User: The target is a virulence protein from Prevotellaceae.

Target sequence: MNKEGRLQTGTDSRQSIARSYFEWGNGMQVVRRGTGEVAMTEGELARFFGVTWKKVSGSLRAITEESILSPDERNAGERKIVTDKEVRGYAPLYPLPTIIALSFQLDCVEAHLFRRYVCSELMRPRNSVIPIIIYGRGVNS

Starting antibody Fv, with heavy (HC) and light (LC) chains each numbered sequentially: VH: QVQLQESGPGLVKPSQTLSLTCSFSGFSLSISDSGVGWIRQPSGKGLEWLAHIETDDDKDYNPSLKSRLTISKDTSKNQVSLKITSVTAADTAVYFCAHLYPDMKSLDYWGQGTLVTVSS VL: DIQMTQSTSSLSASVGDRVTITCRASQSVYGNLNWYQQKPGKAVKLLIYYAKRLQSGVPSRFSGSGSGTDYTLTISSLQQEDFATYFCQQMYVPPYTFGQGTKLEIK

In silico complex, binder last:
Amino acid sequence: MNKEGRLQTGTDSRQSIARSYFEWGNGMQVVRRGTGEVAMTEGELARFFGVTWKKVSGSLRAITEESILSPDERNAGERKIVTDKEVRGYAPLYPLPTIIALSFQLDCVEAHLFRRYVCSELMRPRNSVIPIIIYGRGVNS
Amino acid sequence: QVQLQESGPGLVKPSQTLSLTCSFSGFSLSISDSGVGWIRQPSGKGLEWLAHIETDDDKDYNPSLKSRLTISKDTSKNQVSLKITSVTAADTAVYFCAHLYPDMKSLDYWGQGTLVTVSS
Amino acid sequence: DIQMTQSTSSLSASVGDRVTITCRASQSVYGNLNWYQQKPGKAVKLLIYYAKRLQSGVPSRFSGSGSGTDYTLTISSLQQEDFATYFCQQMYVPPYTFGQGTKLEIK
Repeated sequence: MNKEGRLQTGTDSRQSIARSYFEWGNGMQVVRRGTGEVAMTEGELARFFGVTWKKVSGSLRAITEESILSPDERNAGERKIVTDKEVRGYAPLYPLPTIIALSFQLDCVEAHLFRRYVCSELMRPRNSVIPIIIYGRGVNS
Repeated sequence: QVQLQESGPGLVKPSQTLSLTCSFSGFSLSISDSGVGWIRQPSGKGLEWLAHIETDDDKDYNPSLKSRLTISKDTSKNQVSLKITSVTAADTAVYFCAHLYPDMKSLDYWGQGTLVTVSS
Repeated sequence: DIQMTQSTSSLSASVGDRVTITCRASQSVYGNLNWYQQKPGKAVKLLIYYAKRLQSGVPSRFSGSGSGTDYTLTISSLQQEDFATYFCQQMYVPPYTFGQGTKLEIK
């Protein structure tokens, strides 16, 4: 599952670099791994939004220079890049706040769909019909 | 492994067009996450970035030279070309091509360089 | 354009010395700073990217540090093969400019 251009062996441990990311399947989807924190490289963002690396790099530069986001909103660590079972290098990862900010600087279909997805998820009713934790702990367990 | 090799004319007369070719192996410009950059170094001087090209034909040029530079690729031959028009003695330099890793924002593998002399 | 200044053009040192080479950018490059090694007759070699990340295959005696406008390459214990010219480069905004180089010579 390396559609984002990541070169990894199928047997290397992805548990040491567990992160979630966005991709396109039958629509926009979130690939959830580990604790579920979203983090993506510039290259992954270029492919996801369907824009050039130059465009993403320039837009991220503009976000950095505005300085509205705190360091933890701009930095999600690094992705280890492995090619042919050797570590090729490390690339910075960008967390969800920066990805959302980036999406508002892009005028493309993918960014419009992403912004709609984010807004829809924020307006989604919380599941309070049966707080499963309350009923599962007190009634049938 | 990534390998790159420059080829060029060696000697070019003033006002002519300099054509350089970078032949590479170990990566592809037909799929993801790679580019090729051109850098030059006049004798006894520093390095000057000229241009790069990546997989989606995404190109970038040094603005001071942009009107004279053309970068292009031939993905079937694993080659990138650089042309510099209207050359002068100031274009005499060793010319390098290098692999660009956009995610690492670095030129991680370089060719050996090829000397081009502009002389009448 | 971002100017990259290596204030020392030439530096003499002995094998075993700790050597530092500095690089200053005319504006912040936010850690988008690379270090390269050049020896006559050999391909230029990437040492450090993103200010502090060691390139694969580069000895651990090399390290990078700095932020904002001020960056440093350090060689913790100089070896015979480390005598070369060292260049910094920013890759924050095009044109991706280099410093003028620091030549490290045997003394």

Advisor: All structures here, and the binding outcomes drawn from them, are computed rather than measured.

User: HC Y101 rests on target R88, LC Y30 on target T64 and E65, and LC Y92 on target R61 and E65. What happens to binding in the HC Y101D/LC Y30R/LC Y92L mutant?

Advisor: It likely drops sharply. No reliable pose emerges, so contacts cannot show which swap is responsible.

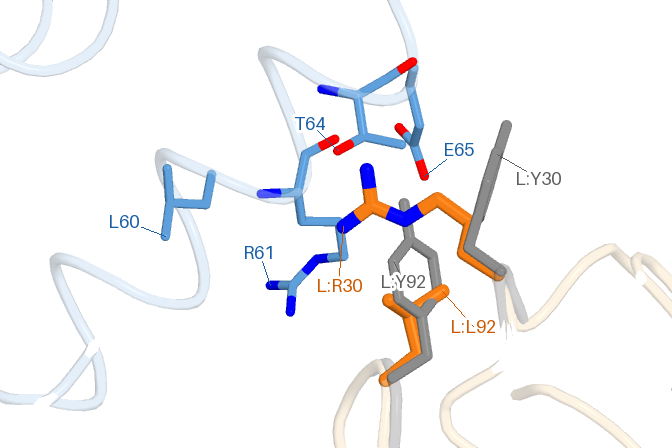
LC Y30R/Y92L overlaid on the earlier pose near target R61, T64 and E65, with old side chains gray, new ones orange and target residues blue. Only one of the repeated predictions is pictured each time, with dashes for its possible hydrogen bonds; the text goes by what most predictions agree on, which may be fewer bonds.

User: HC E54 touches target W53, HC D58 meets target T52 and K54, and LC Y30 meets target T64 and E65. True or false: HC E54S/HC D58P/LC Y30N changes binding very little.

Advisor: False; predicted binding deteriorates. HC S54 has no lasting contact, HC P58 keeps only target T52, and LC N30 grazes target T64. Any of these losses could contribute.

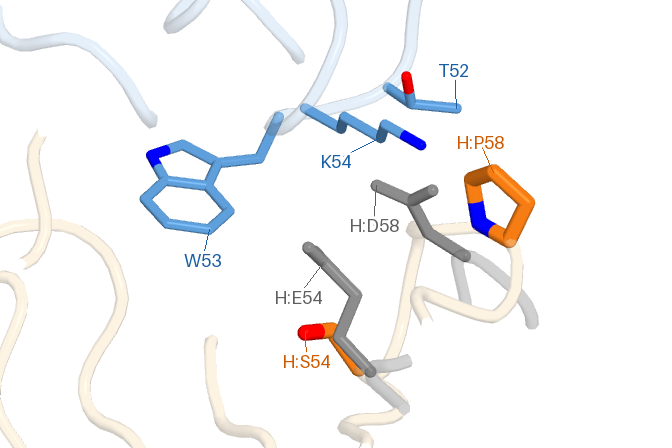
HC E54S/D58P with target T52, W53 and K54.

User: If HC Y101D, beside target R88, were the only difference from the parent sequence, would binding remain the same?

Advisor: No, it would likely decrease greatly, again without a reliable pose. This parent may depend on the ring lying against arginine, even though aspartate offers a complementary charge.

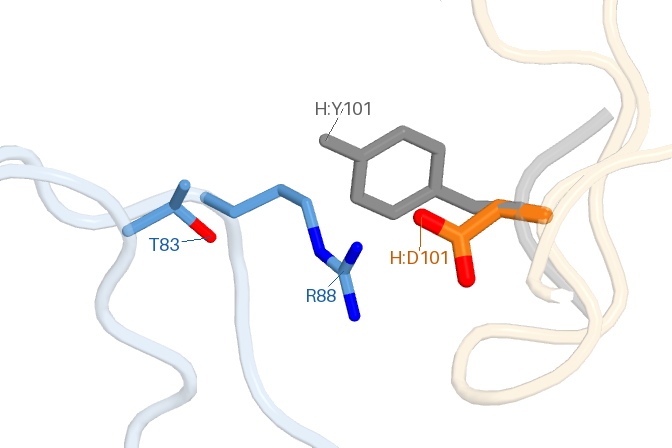
HC Y101D with target T83 and R88.

User: LC Y92 packs against and hydrogen-bonds with target R61 and E65. How would LC Y92H change engagement?

Advisor: It leaves predicted engagement about unchanged. Histidine loses the packing against E65 but keeps both hydrogen bonds, which may suffice. The parent keeps tyrosine.

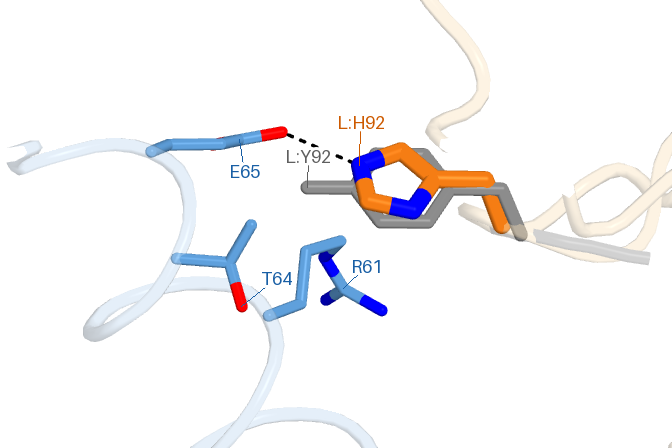
LC Y92H with target R61, T64 and E65.

User: HC Y101 touches target R88, HC D108 salt-bridges to it, and LC Y49 hydrogen-bonds to the target Y90 backbone. What happens with HC Y101L/HC D108A/LC Y49N?

Advisor: Binding likely falls steeply. LC N49 retains the hydrogen bond, but HC L101 only brushes target R88 and HC A108 loses the bridge. A looser hold on R88 is a plausible cause, though the swaps are not separated.

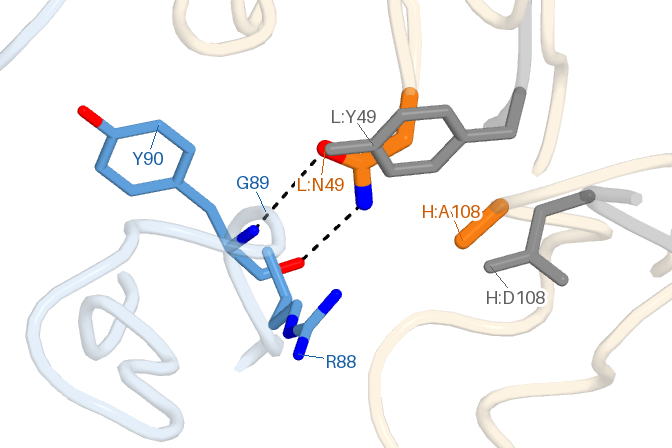
LC Y49N/HC D108A with target R88, G89 and Y90.

User: HC D56, in CDR-H2, has no stable target contact. True or false: HC D56E changes binding very little.

Advisor: False; predicted binding improves, and this mutant becomes the parent sequence. The glutamate makes no stable contact either. HC D58 shifts its hydrogen bond from the backbone of target K54 to that of W53, and HC D33 loses its salt bridge to target R47. These changes do not clearly explain the gain.

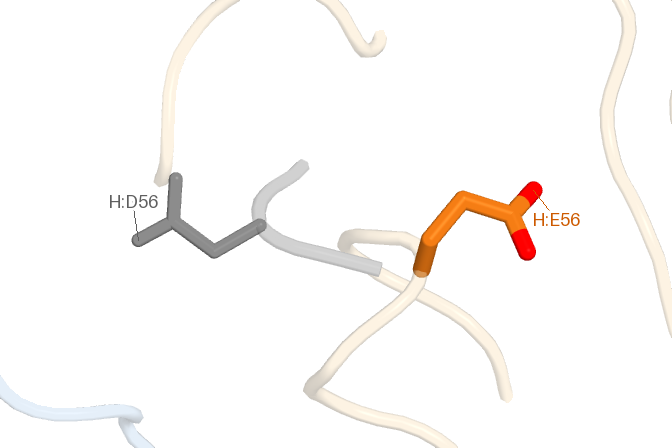
HC D56E, with the old binder overlaid on the new pose and no target residue near enough to draw.

User: LC Y50, in CDR-L2, lies against target P92. With LC Y50K alone, would binding remain the same?

Advisor: No, it would likely decrease, despite added contacts from HC M104. Lysine scarcely reaches the proline, which probably prefers a flat aromatic face to a flexible, charged chain.

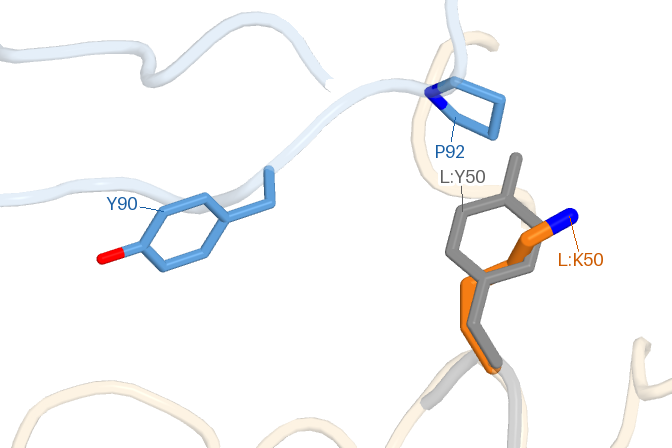
LC Y50K with target Y90 and P92.

User: Framework residue LC Y49 hydrogen-bonds to the target Y90 backbone. How would LC Y49V change engagement?

Advisor: It greatly weakens predicted engagement. Valine's short side chain cannot make that bond and just skims Y90. HC D103 also loses target A91, and HC K105 loses target S57, suggesting that the tyrosine helps seat the wider interface.

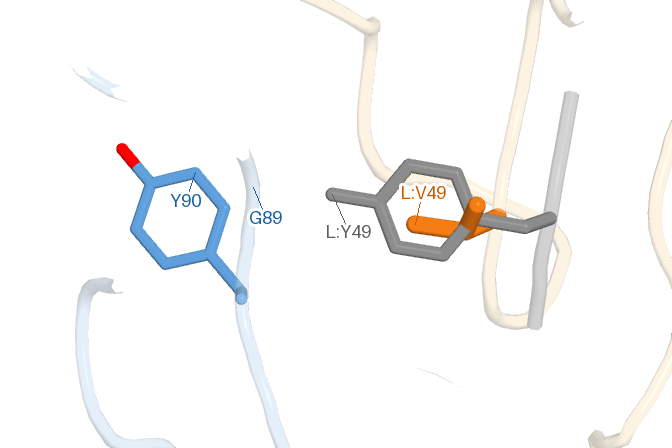
LC Y49V with target G89 and Y90.

User: HC E54, in CDR-H2, sits against target W53. What happens to binding with HC E54F?

Advisor: It likely goes up, and the swap joins the parent sequence. Phenylalanine still meets W53, and its ring probably suits the indole better than a carboxylate does. HC S32 also gains contacts with target G43 and R47.

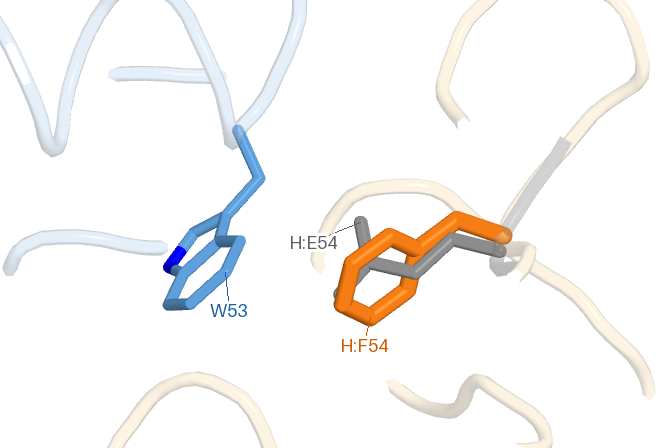
HC E54F with target W53.

User: LC V93, in CDR-L3, touches target R61. True or false: LC V93K changes binding very little.

Advisor: True, as predicted. Lysine still touches R61, perhaps through its hydrocarbon stem with the charge pointing away. Valine stays.

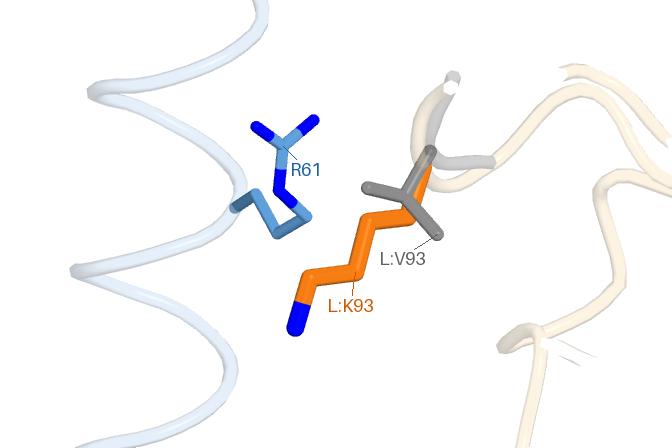
LC V93K with target R61.

User: HC Y101 still rests on target R88. If HC Y101D were the only change to this parent, would binding remain the same?

Advisor: No, it would likely decrease. Aspartate finds no lasting partner, and HC S32 loses its new contacts. Apparently nothing makes up for the missing ring here.

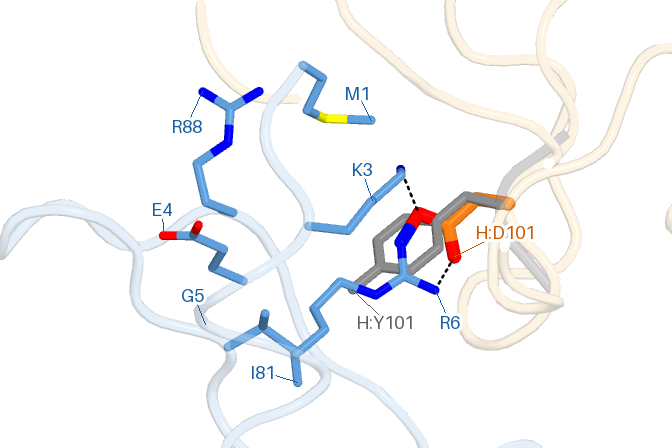
HC Y101D with target I81, R88 and N-terminal residues.

User: HC P102 touches target W53. HC D103 hydrogen-bonds to target T41 and the G43 backbone and touches A91, while LC Y92 holds target R61 and E65. How would HC P102L/HC D103E/LC Y92W change engagement?

Advisor: It strengthens predicted engagement, and all three swaps enter the parent sequence. HC L102 stays on target W53. HC E103 keeps target T41, salt-bridges to R47 and touches I81. LC W92 spreads over target R61, T64 and E65, still hydrogen-bonding to E65. The longer acid and broader ring may both help, but no single swap can be credited.

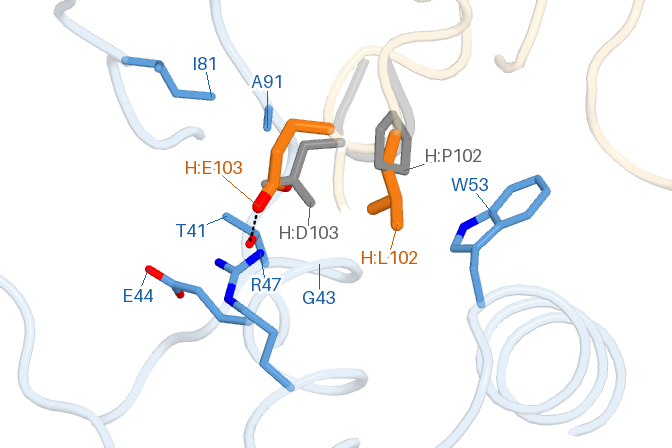
HC P102L/D103E with target T41, G43, R47, W53 and I81.

User: In this parent too, HC Y101 lies against target R88. What happens to binding with HC Y101D now?

Advisor: It likely stays put. The aspartate now salt-bridges to R88, while HC D108 loses its own bridge. The revised interface may hold the loop well enough to spare the ring, so the cost of this swap appears to depend on its background. Tyrosine stays.

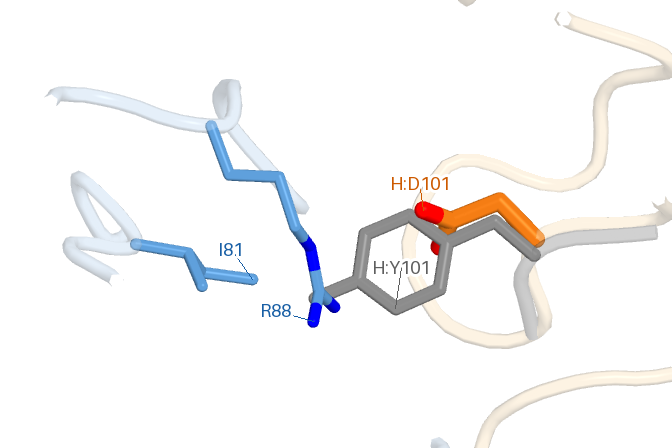
HC Y101D with target I81 and R88.

User: HC L102, in CDR-H3, contacts target W53. True or false: HC L102I changes binding very little.

Advisor: True, by prediction. Isoleucine touches target W53 and G43, while HC M104 loses target R88. Either hydrophobic isomer seems to fit, and leucine remains.

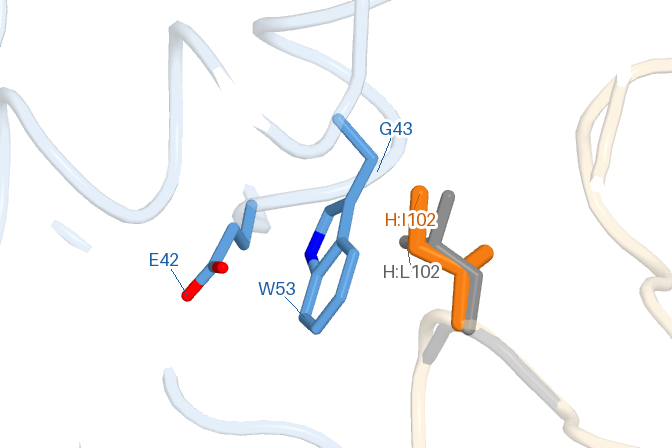
HC L102I with target E42, G43 and W53.

User: HC D58 touches target T52 and W53 and hydrogen-bonds to the W53 and K54 backbone. LC Y49 bonds to the target Y90 backbone, and LC Y96 touches target W53. With HC D58L/LC Y49N/LC Y96Q, would binding remain the same?

Advisor: No, it would likely decrease sharply, and the pose shifts. HC L58 lies against target V51 and T52, and LC N49 only skims target R88 through Y90. LC Q96 keeps target W53, but HC F54 loses it, and HC D60 loses its bridge to target K54. The missing backbone bonds may let the binder slip, though no swap is isolated.

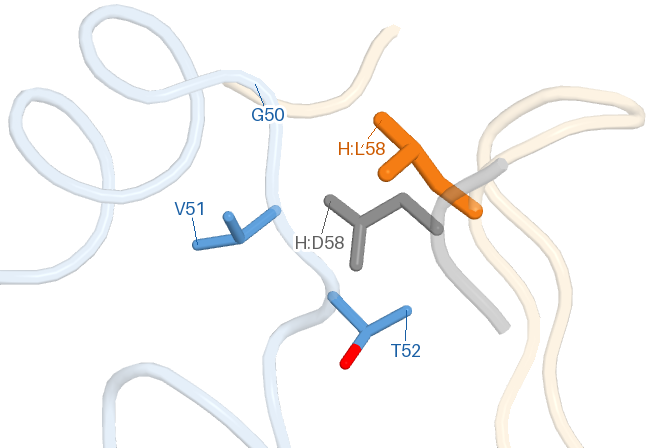
HC D58L near target G50, V51 and T52, with the old binder overlaid on the new pose.

User: LC Y50 rests on target P92. How would LC Y50F change engagement?

Advisor: It leaves modelled engagement essentially unchanged. Phenylalanine keeps the contact, which, together with the lysine result, suggests that the ring matters more than the hydroxyl. The swap is not carried forward.

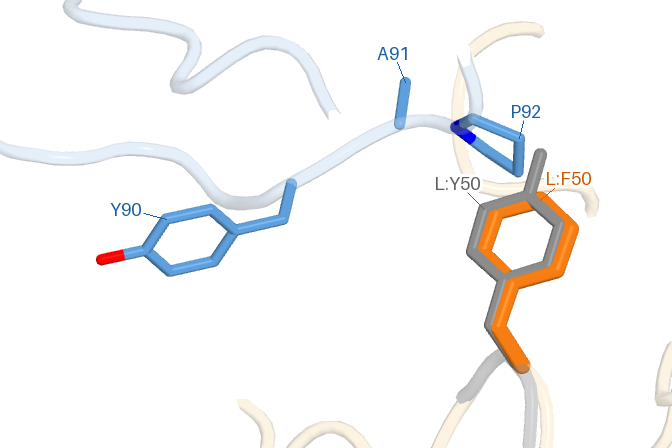
LC Y50F with target Y90, A91 and P92.

User: HC Y101 contacts target R88. What happens to binding with HC Y101W?

Advisor: It likely holds steady. Tryptophan covers target R88 and I81, while HC M104 trades target R88 for Y90, so gains and losses may cancel. The parent is unchanged.

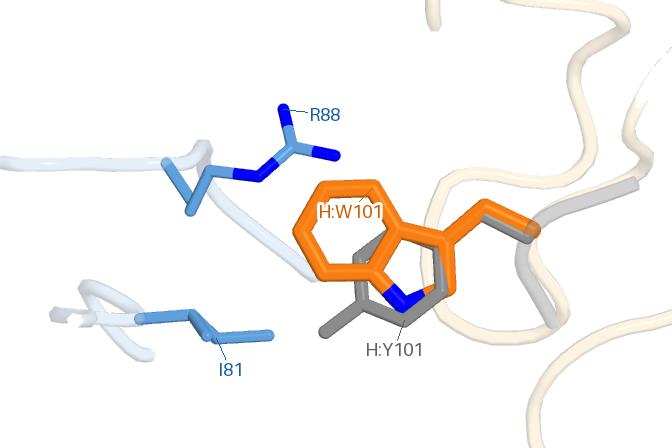
HC Y101W with target I81 and R88.

User: Which design is best overall?

Advisor: It is HC E54F/D56E/P102L/D103E with LC Y92W, predicted to bind far better than the start, with a confidently modelled interface.

Its sequence: VH: QVQLQESGPGLVKPSQTLSLTCSFSGFSLSISDSGVGWIRQPSGKGLEWLAHIFTEDDKDYNPSLKSRLTISKDTSKNQVSLKITSVTAADTAVYFCAHLYLEMKSLDYWGQGTLVTVSS VL: DIQMTQSTSSLSASVGDRVTITCRASQSVYGNLNWYQQKPGKAVKLLIYYAKRLQSGVPSRFSGSGSGTDYTLTISSLQQEDFATYFCQQMWVPPYTFGQGTKLEIK

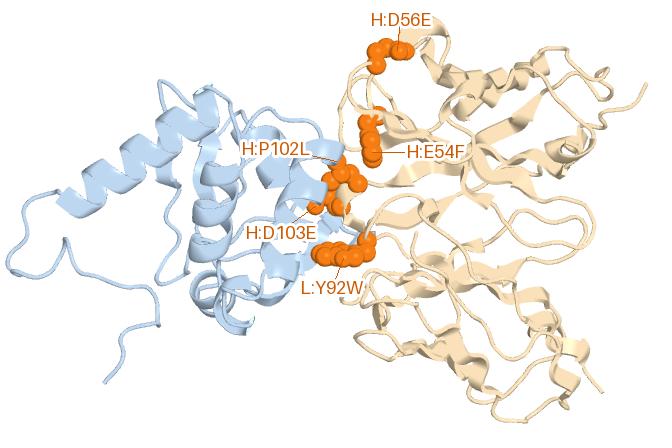
The final complex, with the target pale blue, the binder pale orange and side chains that differ from the start as orange spheres.

User: What does this target want from a binder?

Advisor: The predictions favor hydrophobic packing around target W53, with phenylalanine at HC 54 and leucine or isoleucine at HC 102. They also favor tyrosine at LC 49 to reach the target Y90 backbone, an aromatic ring at LC 50 against target P92, and a ring at LC 92 that can hydrogen-bond to target E65.

The favored design surrounds these with complementary charges: HC E103 with target R47, HC K105 with target E42, HC D60 with target K54, HC D108 with target R88, and LC R53 with target E78. Glutamate is also preferred at HC 56, for unclear reasons.

The predictions argue against shrinking LC Y49 or placing lysine at LC 50. Replacing HC D58 or LC Y30 looks risky too, though that evidence comes only from combined swaps. An aromatic at HC 101 is the safer partner for target R88, since aspartate is tolerated there only after the surrounding interface improves.